# Side-chain swaps in a minibinder against archease

The starting design was a 63-residue minibinder that laid two helices across a helix and neighbouring strands of its target, the protein archease from the TACK group of archaea. All structures and binding outcomes described here were computational predictions, and none was measured.

Target sequence: MVSMTGGYRFLPHTADIKVEAWGSDLEEAFKYAGIAFSDIIVDVSKVKKKLSREFDADGGDIQELLYNFIERLILFVDLENIIFSDFNIDMKKASTYILNCTAYGDYIDPDIHGYKTLVKAITYHEMEIIEMPEKILIRYVVDI

Starting binder sequence: NPNDRFDPKVIQKIIDEIQKLQKKLAGSNKKRAKLRKKLVPEAKELLRAGKGEEYVAYLKRLQ

The binder's first helix set Ile11, Ile15 and Ile18 against a hydrophobic patch formed by target Leu75, Phe76 and Leu79, while binder Gln12, Asp16 and Gln19 converged on target Arg72. From the second helix, Arg36 formed a salt bridge with target Glu71, and Val40 and Lys44 met target Asp78 and Leu79. This design served as the first lead, and each set of swaps was made on whichever design then led.

1. The first design changed glutamine 12 to serine. The glutamine had hydrogen-bonded to the target's Arg72 and Glu54 backbone and rested against its Phe76. Computed binding was about the same, and the swap was not kept. Serine retained only the bond to Arg72, suggesting that the other contacts added little.

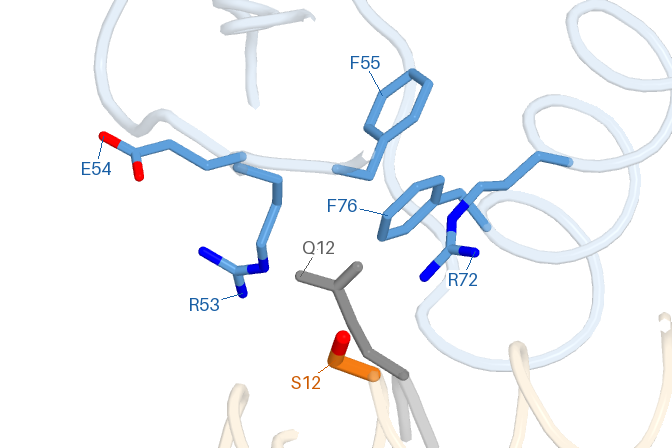
Glutamine 12 to serine, with the old side chain in gray, the new one in orange and target residues, including Glu54, Arg72 and Phe76, in blue. Dashes in these pictures mark polar contacts in a single prediction; the description keeps to bonds found in a majority of the models.

2. Arginine 5 to tyrosine, isoleucine 15 to leucine and lysine 44 to leucine came together. On the target, Arg5 had touched Tyr107, Ile15 had covered Arg72 and the hydrophobic patch, and Lys44 had touched Leu79 and bonded to the Asp78 backbone. The design scored below the current lead. Tyr5 found no steady partner, Leu15 lost Arg72, and Leu44 gave up the backbone bond. Any of these changes could have been responsible.

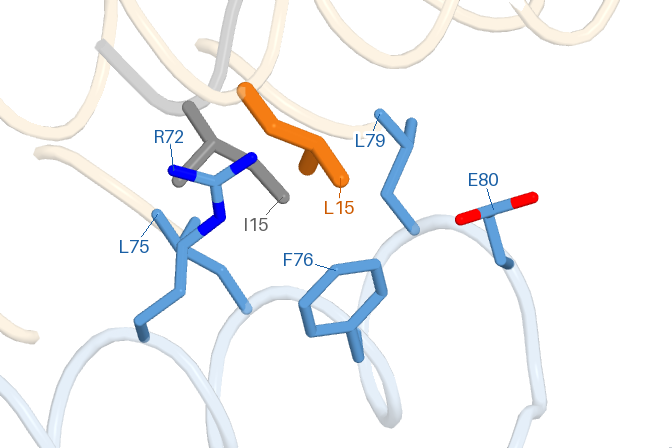
Isoleucine 15 to leucine, beside target Arg72, Leu75, Phe76 and Leu79.

3. This design combined arginine 5 to isoleucine, glutamine 22 to histidine and arginine 32 to isoleucine. The arginines had lain against target Tyr107 and Tyr67, respectively, while Gln22 had grazed target Glu71. Predicted affinity hardly moved, and the current lead stood. Both isoleucines made only glancing contact, but His22 rested on Glu71 and hydrogen-bonded to it, perhaps offsetting the losses.

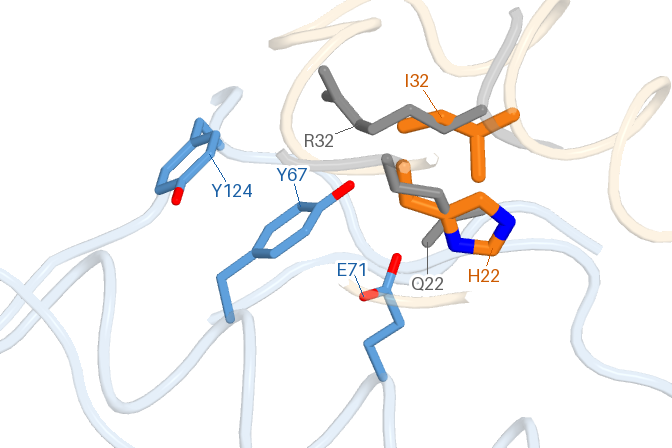
Arginine 32 to isoleucine and glutamine 22 to histidine, with target Tyr67, Glu71 and Tyr124.

4. Lysine 44 to phenylalanine replaced the side chain that bonded to the target's Asp78 backbone and touched its Leu79. The result was a large predicted loss. The ring lay against both residues but could not supply the hydrogen bond, and binder Gln12 and Gln19 lost their bonds to target Arg72. The lysine may therefore have helped to position the whole binder.

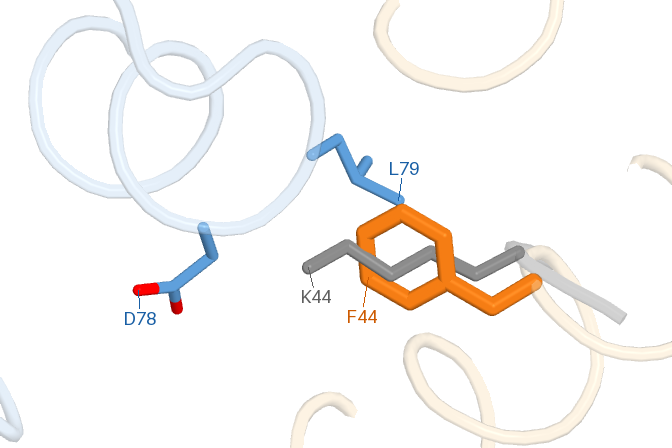
Lysine 44 to phenylalanine, next to target Asp78 and Leu79.

5. Glutamine 22 to isoleucine altered a residue that only brushed target Glu71. Computed binding went down. Isoleucine pressed more closely on the glutamate, probably crowding a charged group without offering it a polar partner, as histidine had done in design 3.

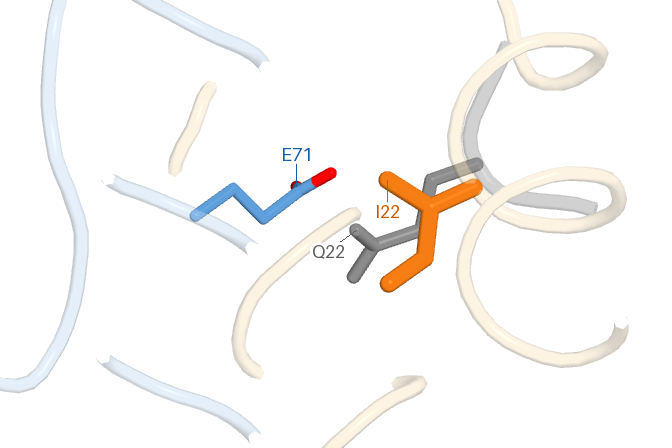
Glutamine 22 to isoleucine, with target Glu71.

6. The next swaps were proline 2 to alanine, glutamine 12 to glutamate and isoleucine 18 to phenylalanine. Pro2 had skimmed target Asn81, Gln12 had engaged target Glu54, Arg72 and Phe76, and Ile18 had sat on target Leu75. The design came out far behind in the prediction. Ala2 remained peripheral and Phe18 reached both Leu75 and Leu79 of the target, but Glu12 lost its hydrogen bonds and binder Gln19 lost contact with Leu75. An acid near Glu54 or the bulkier ring could have been the cause.

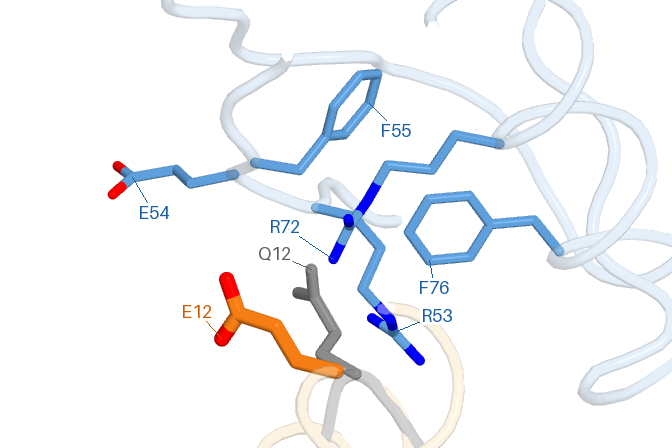
Glutamine 12 to glutamate, among target Glu54, Arg72 and Phe76.

7. Isoleucine 11 to alanine shortened a side chain lying against target Leu79 and Glu80. Predicted affinity increased, and this design became the current lead. Alanine touched only Glu80, while binder Arg36 gained contact with target Ile74. Less bulk may have let the helices settle more comfortably, although the contacts alone did not establish this.

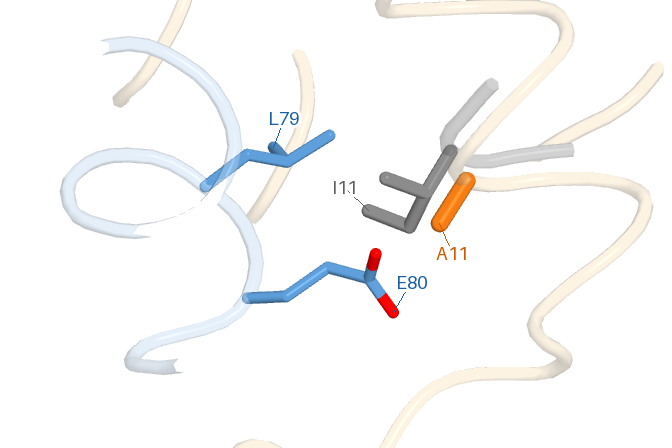
Isoleucine 11 to alanine, beside target Leu79 and Glu80.

8. With Ala11 carried forward, the next swap was arginine 32 to tryptophan. In the current lead, this arginine touched target Tyr67 and formed a salt bridge with target Glu71. A predicted loss followed. Tryptophan rested on Glu71 without pairing with its charge, and binder Gln22 lost a hydrogen bond to it. Reduced polar contact with Glu71 was a plausible cause; when design 3 removed the arginine, His22 had added such a contact.

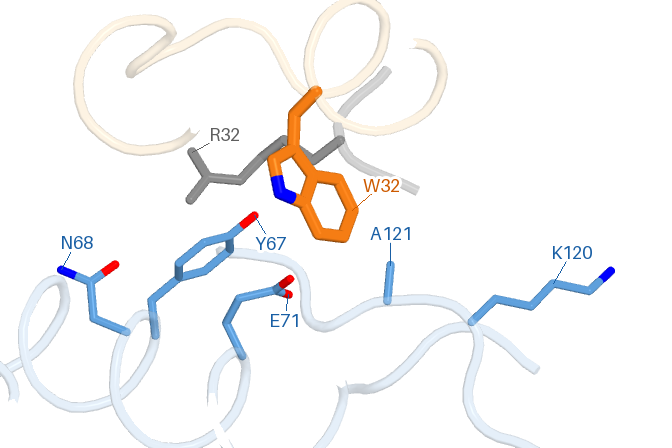
Arginine 32 to tryptophan, near target Tyr67, Asn68 and Glu71.

9. Phenylalanine 6 to leucine, glutamine 19 to leucine and alanine 43 to methionine were made together. Phe6 had lightly touched target Leu79 and Glu80, and Ala43 had grazed Leu79. Gln19 had hydrogen-bonded to the target's Glu71, Arg72 and Asn68 backbone. The design scored far below the current lead. The binder could not be placed reliably, so no new contacts could be read. Removal of the Gln19 network was a likely reason, but that swap was never tested alone.

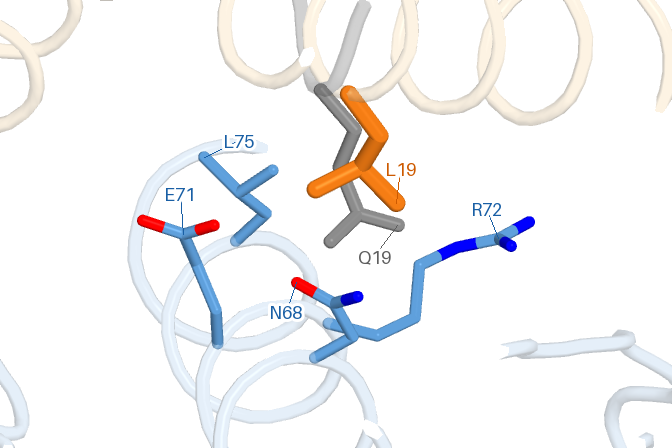
Glutamine 19 to leucine, with target Asn68, Glu71, Arg72 and Leu75.

10. This design carried isoleucine 15 to arginine, isoleucine 18 to valine and valine 40 to isoleucine. Between them, the original residues had covered the target's hydrophobic patch, Arg72 and Asp78. Computed binding went down sharply. In an altered pose, Arg15 lay near the like charge of target Arg53, Val18 moved to target Leu79 and Glu80, and Ile40 had no lasting contact. A charge facing the hydrophobic patch may have displaced the binder, though the other swaps could have contributed.

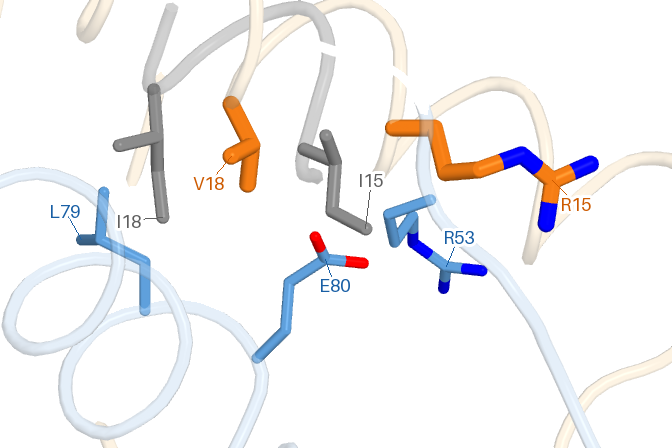
Isoleucine 15 to arginine and isoleucine 18 to valine, with the old binder overlaid on the new pose beside target Arg53, Leu79 and Glu80.

11. Glycine 27 to proline changed a loop residue with no stable target contact. The design came out about level in the prediction and was not adopted. Proline likewise stayed clear of the target, and a new contact between binder Leu47 and target Leu79 brought no evident benefit.

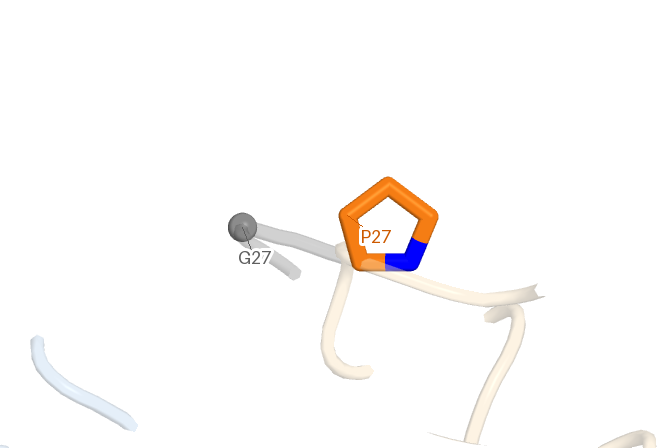
Glycine 27 to proline, with the old binder overlaid on the new pose and no target residue near enough to draw.

12. Isoleucine 15 to methionine and asparagine 29 to serine were combined with glycine 27 to proline. Ile15 had covered target Arg72 and the hydrophobic patch, Asn29 had bonded to target Asp143 in the current lead, and Gly27 had lacked a steady partner. The design came out ahead in the prediction, and all three swaps were carried forward. Met15 kept the isoleucine's contacts and extended to target Glu80. Ser29 touched the target's Thr123 and hydrogen-bonded to its Tyr67 and Ile122 backbone, while binder Lys23 moved its salt bridge from target Asp58 to Glu64. Since proline alone had been neutral, the gain probably involved methionine, serine or both.

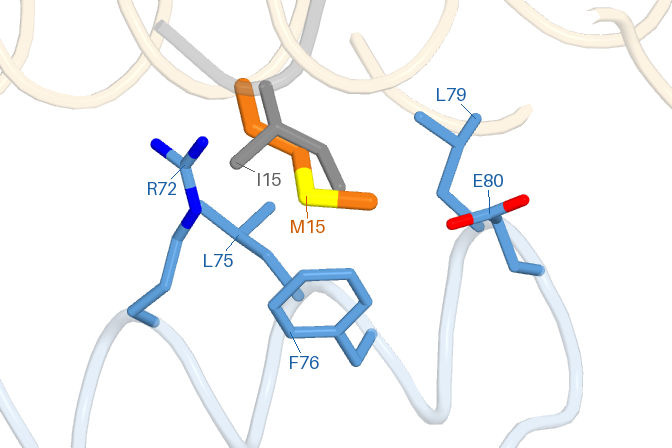
Isoleucine 15 to methionine, against target Arg72, Leu75, Phe76, Leu79 and Glu80.

13. Arginine 36 to valine replaced a residue that paired with target Glu71, lay on Leu75 and bonded to the Lys120 backbone. Predicted affinity decreased. Valine kept only Leu75, and binder Ser29 exchanged its new hydrogen bonds for one to target Asp143. Arginine's length and charge apparently let it hold the target's helix and strand at once.

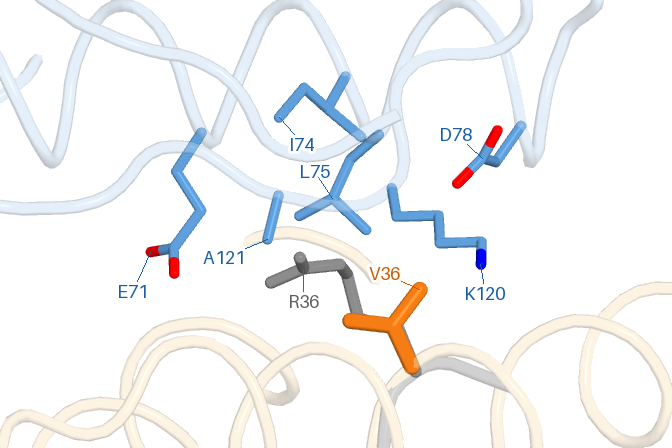
Arginine 36 to valine, near target Glu71, Leu75 and Lys120.

14. Proline 8 to aspartate altered a first-helix residue resting on target Arg53. There was no appreciable predicted gain or loss, and proline stayed. Aspartate formed a salt bridge with Arg53 but also approached target Glu80, so attraction and repulsion may have cancelled.

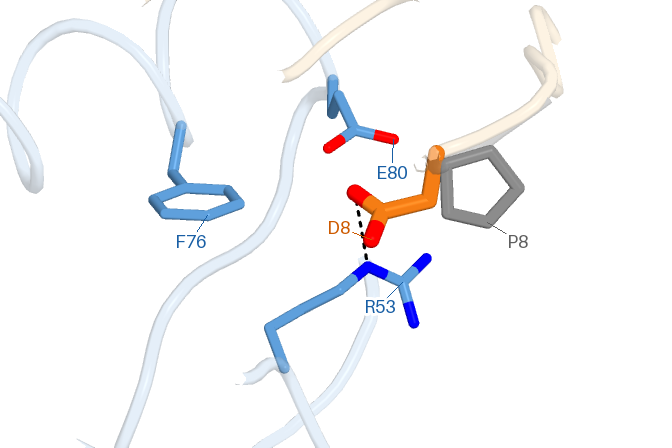
Proline 8 to aspartate, with target Arg53, Phe76 and Glu80.

15. Proline 8 to alanine changed the same neighbour of target Arg53. The design scored about even with the current lead, which was retained. Alanine preserved the contact, suggesting that the proline ring was dispensable.

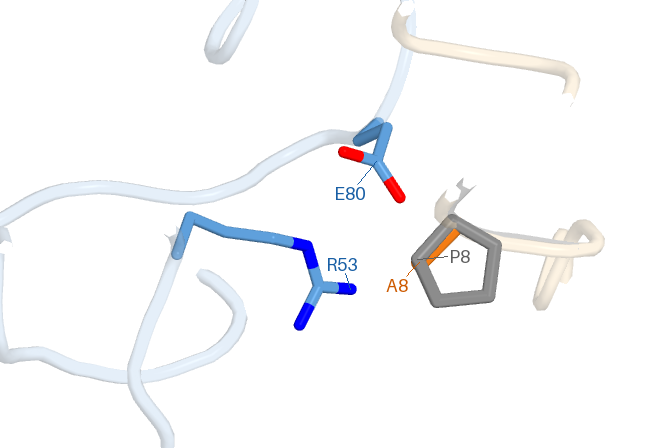
Proline 8 to alanine, beside target Arg53 and Glu80.

16. Proline 8 to glutamine, aspartate 16 to tyrosine and arginine 36 to histidine came together. Pro8 had touched target Arg53, Asp16 had paired with target Arg72, and Arg36 had spanned target Glu71, Leu75 and Lys120. Predicted affinity decreased steeply. Gln8 hydrogen-bonded to Arg53 and His36 to target Asp78, but Tyr16 merely grazed Arg72, which also lost its bonds to binder Gln12. The missing salt bridges probably outweighed the new bonds, although their shares could not be separated.

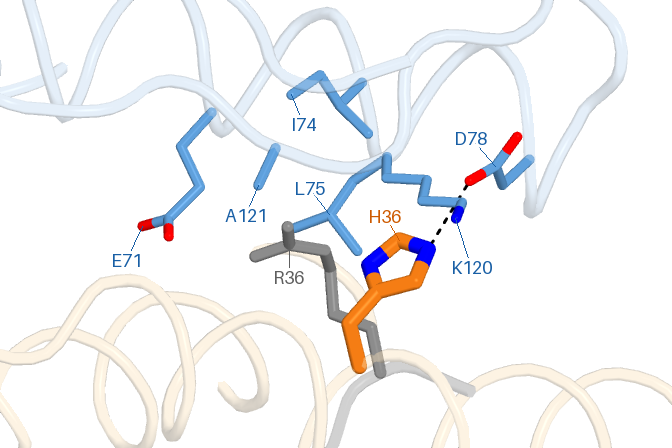
Arginine 36 to histidine, among target Glu71, Leu75, Asp78 and Lys120.

Design 12 was the best overall, coming out far ahead of the start in the prediction, with a confidently modelled interface. It carried isoleucine 11 to alanine, isoleucine 15 to methionine, glycine 27 to proline and asparagine 29 to serine.

Final binder sequence: NPNDRFDPKVAQKIMDEIQKLQKKLAPSSKKRAKLRKKLVPEAKELLRAGKGEEYVAYLKRLQ

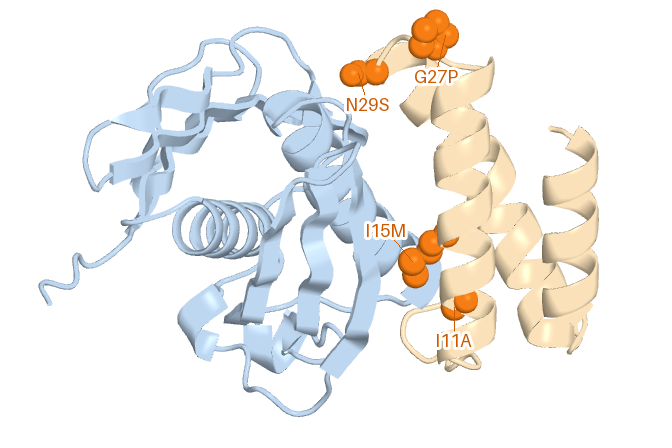
The whole final complex, with the target in pale blue, the binder in pale orange and side chains that differ from the start as orange spheres.

The predictions favored a binder that covered target Leu75, Phe76 and Leu79 with nonpolar side chains, as Met15, Ile18 and Val40 did, with a small residue at position 11. Around this core they favored polar partners: Asp16 for target Arg72, Gln19 for Arg72 and Glu71, Gln22, Arg32 and Arg36 for Glu71, and Ser29 and Lys44 for the target backbone. Single swaps supported the preferences at binder positions 11, 22, 32, 36 and 44, while the rest were inferred from combined swaps and contacts. Binder positions 8 and 27 tolerated change, and position 12 accepted serine. The predictions argued against trading the polar contacts for hydrophobic ones and, less certainly, against placing a charge at binder position 15 or an acid at position 12.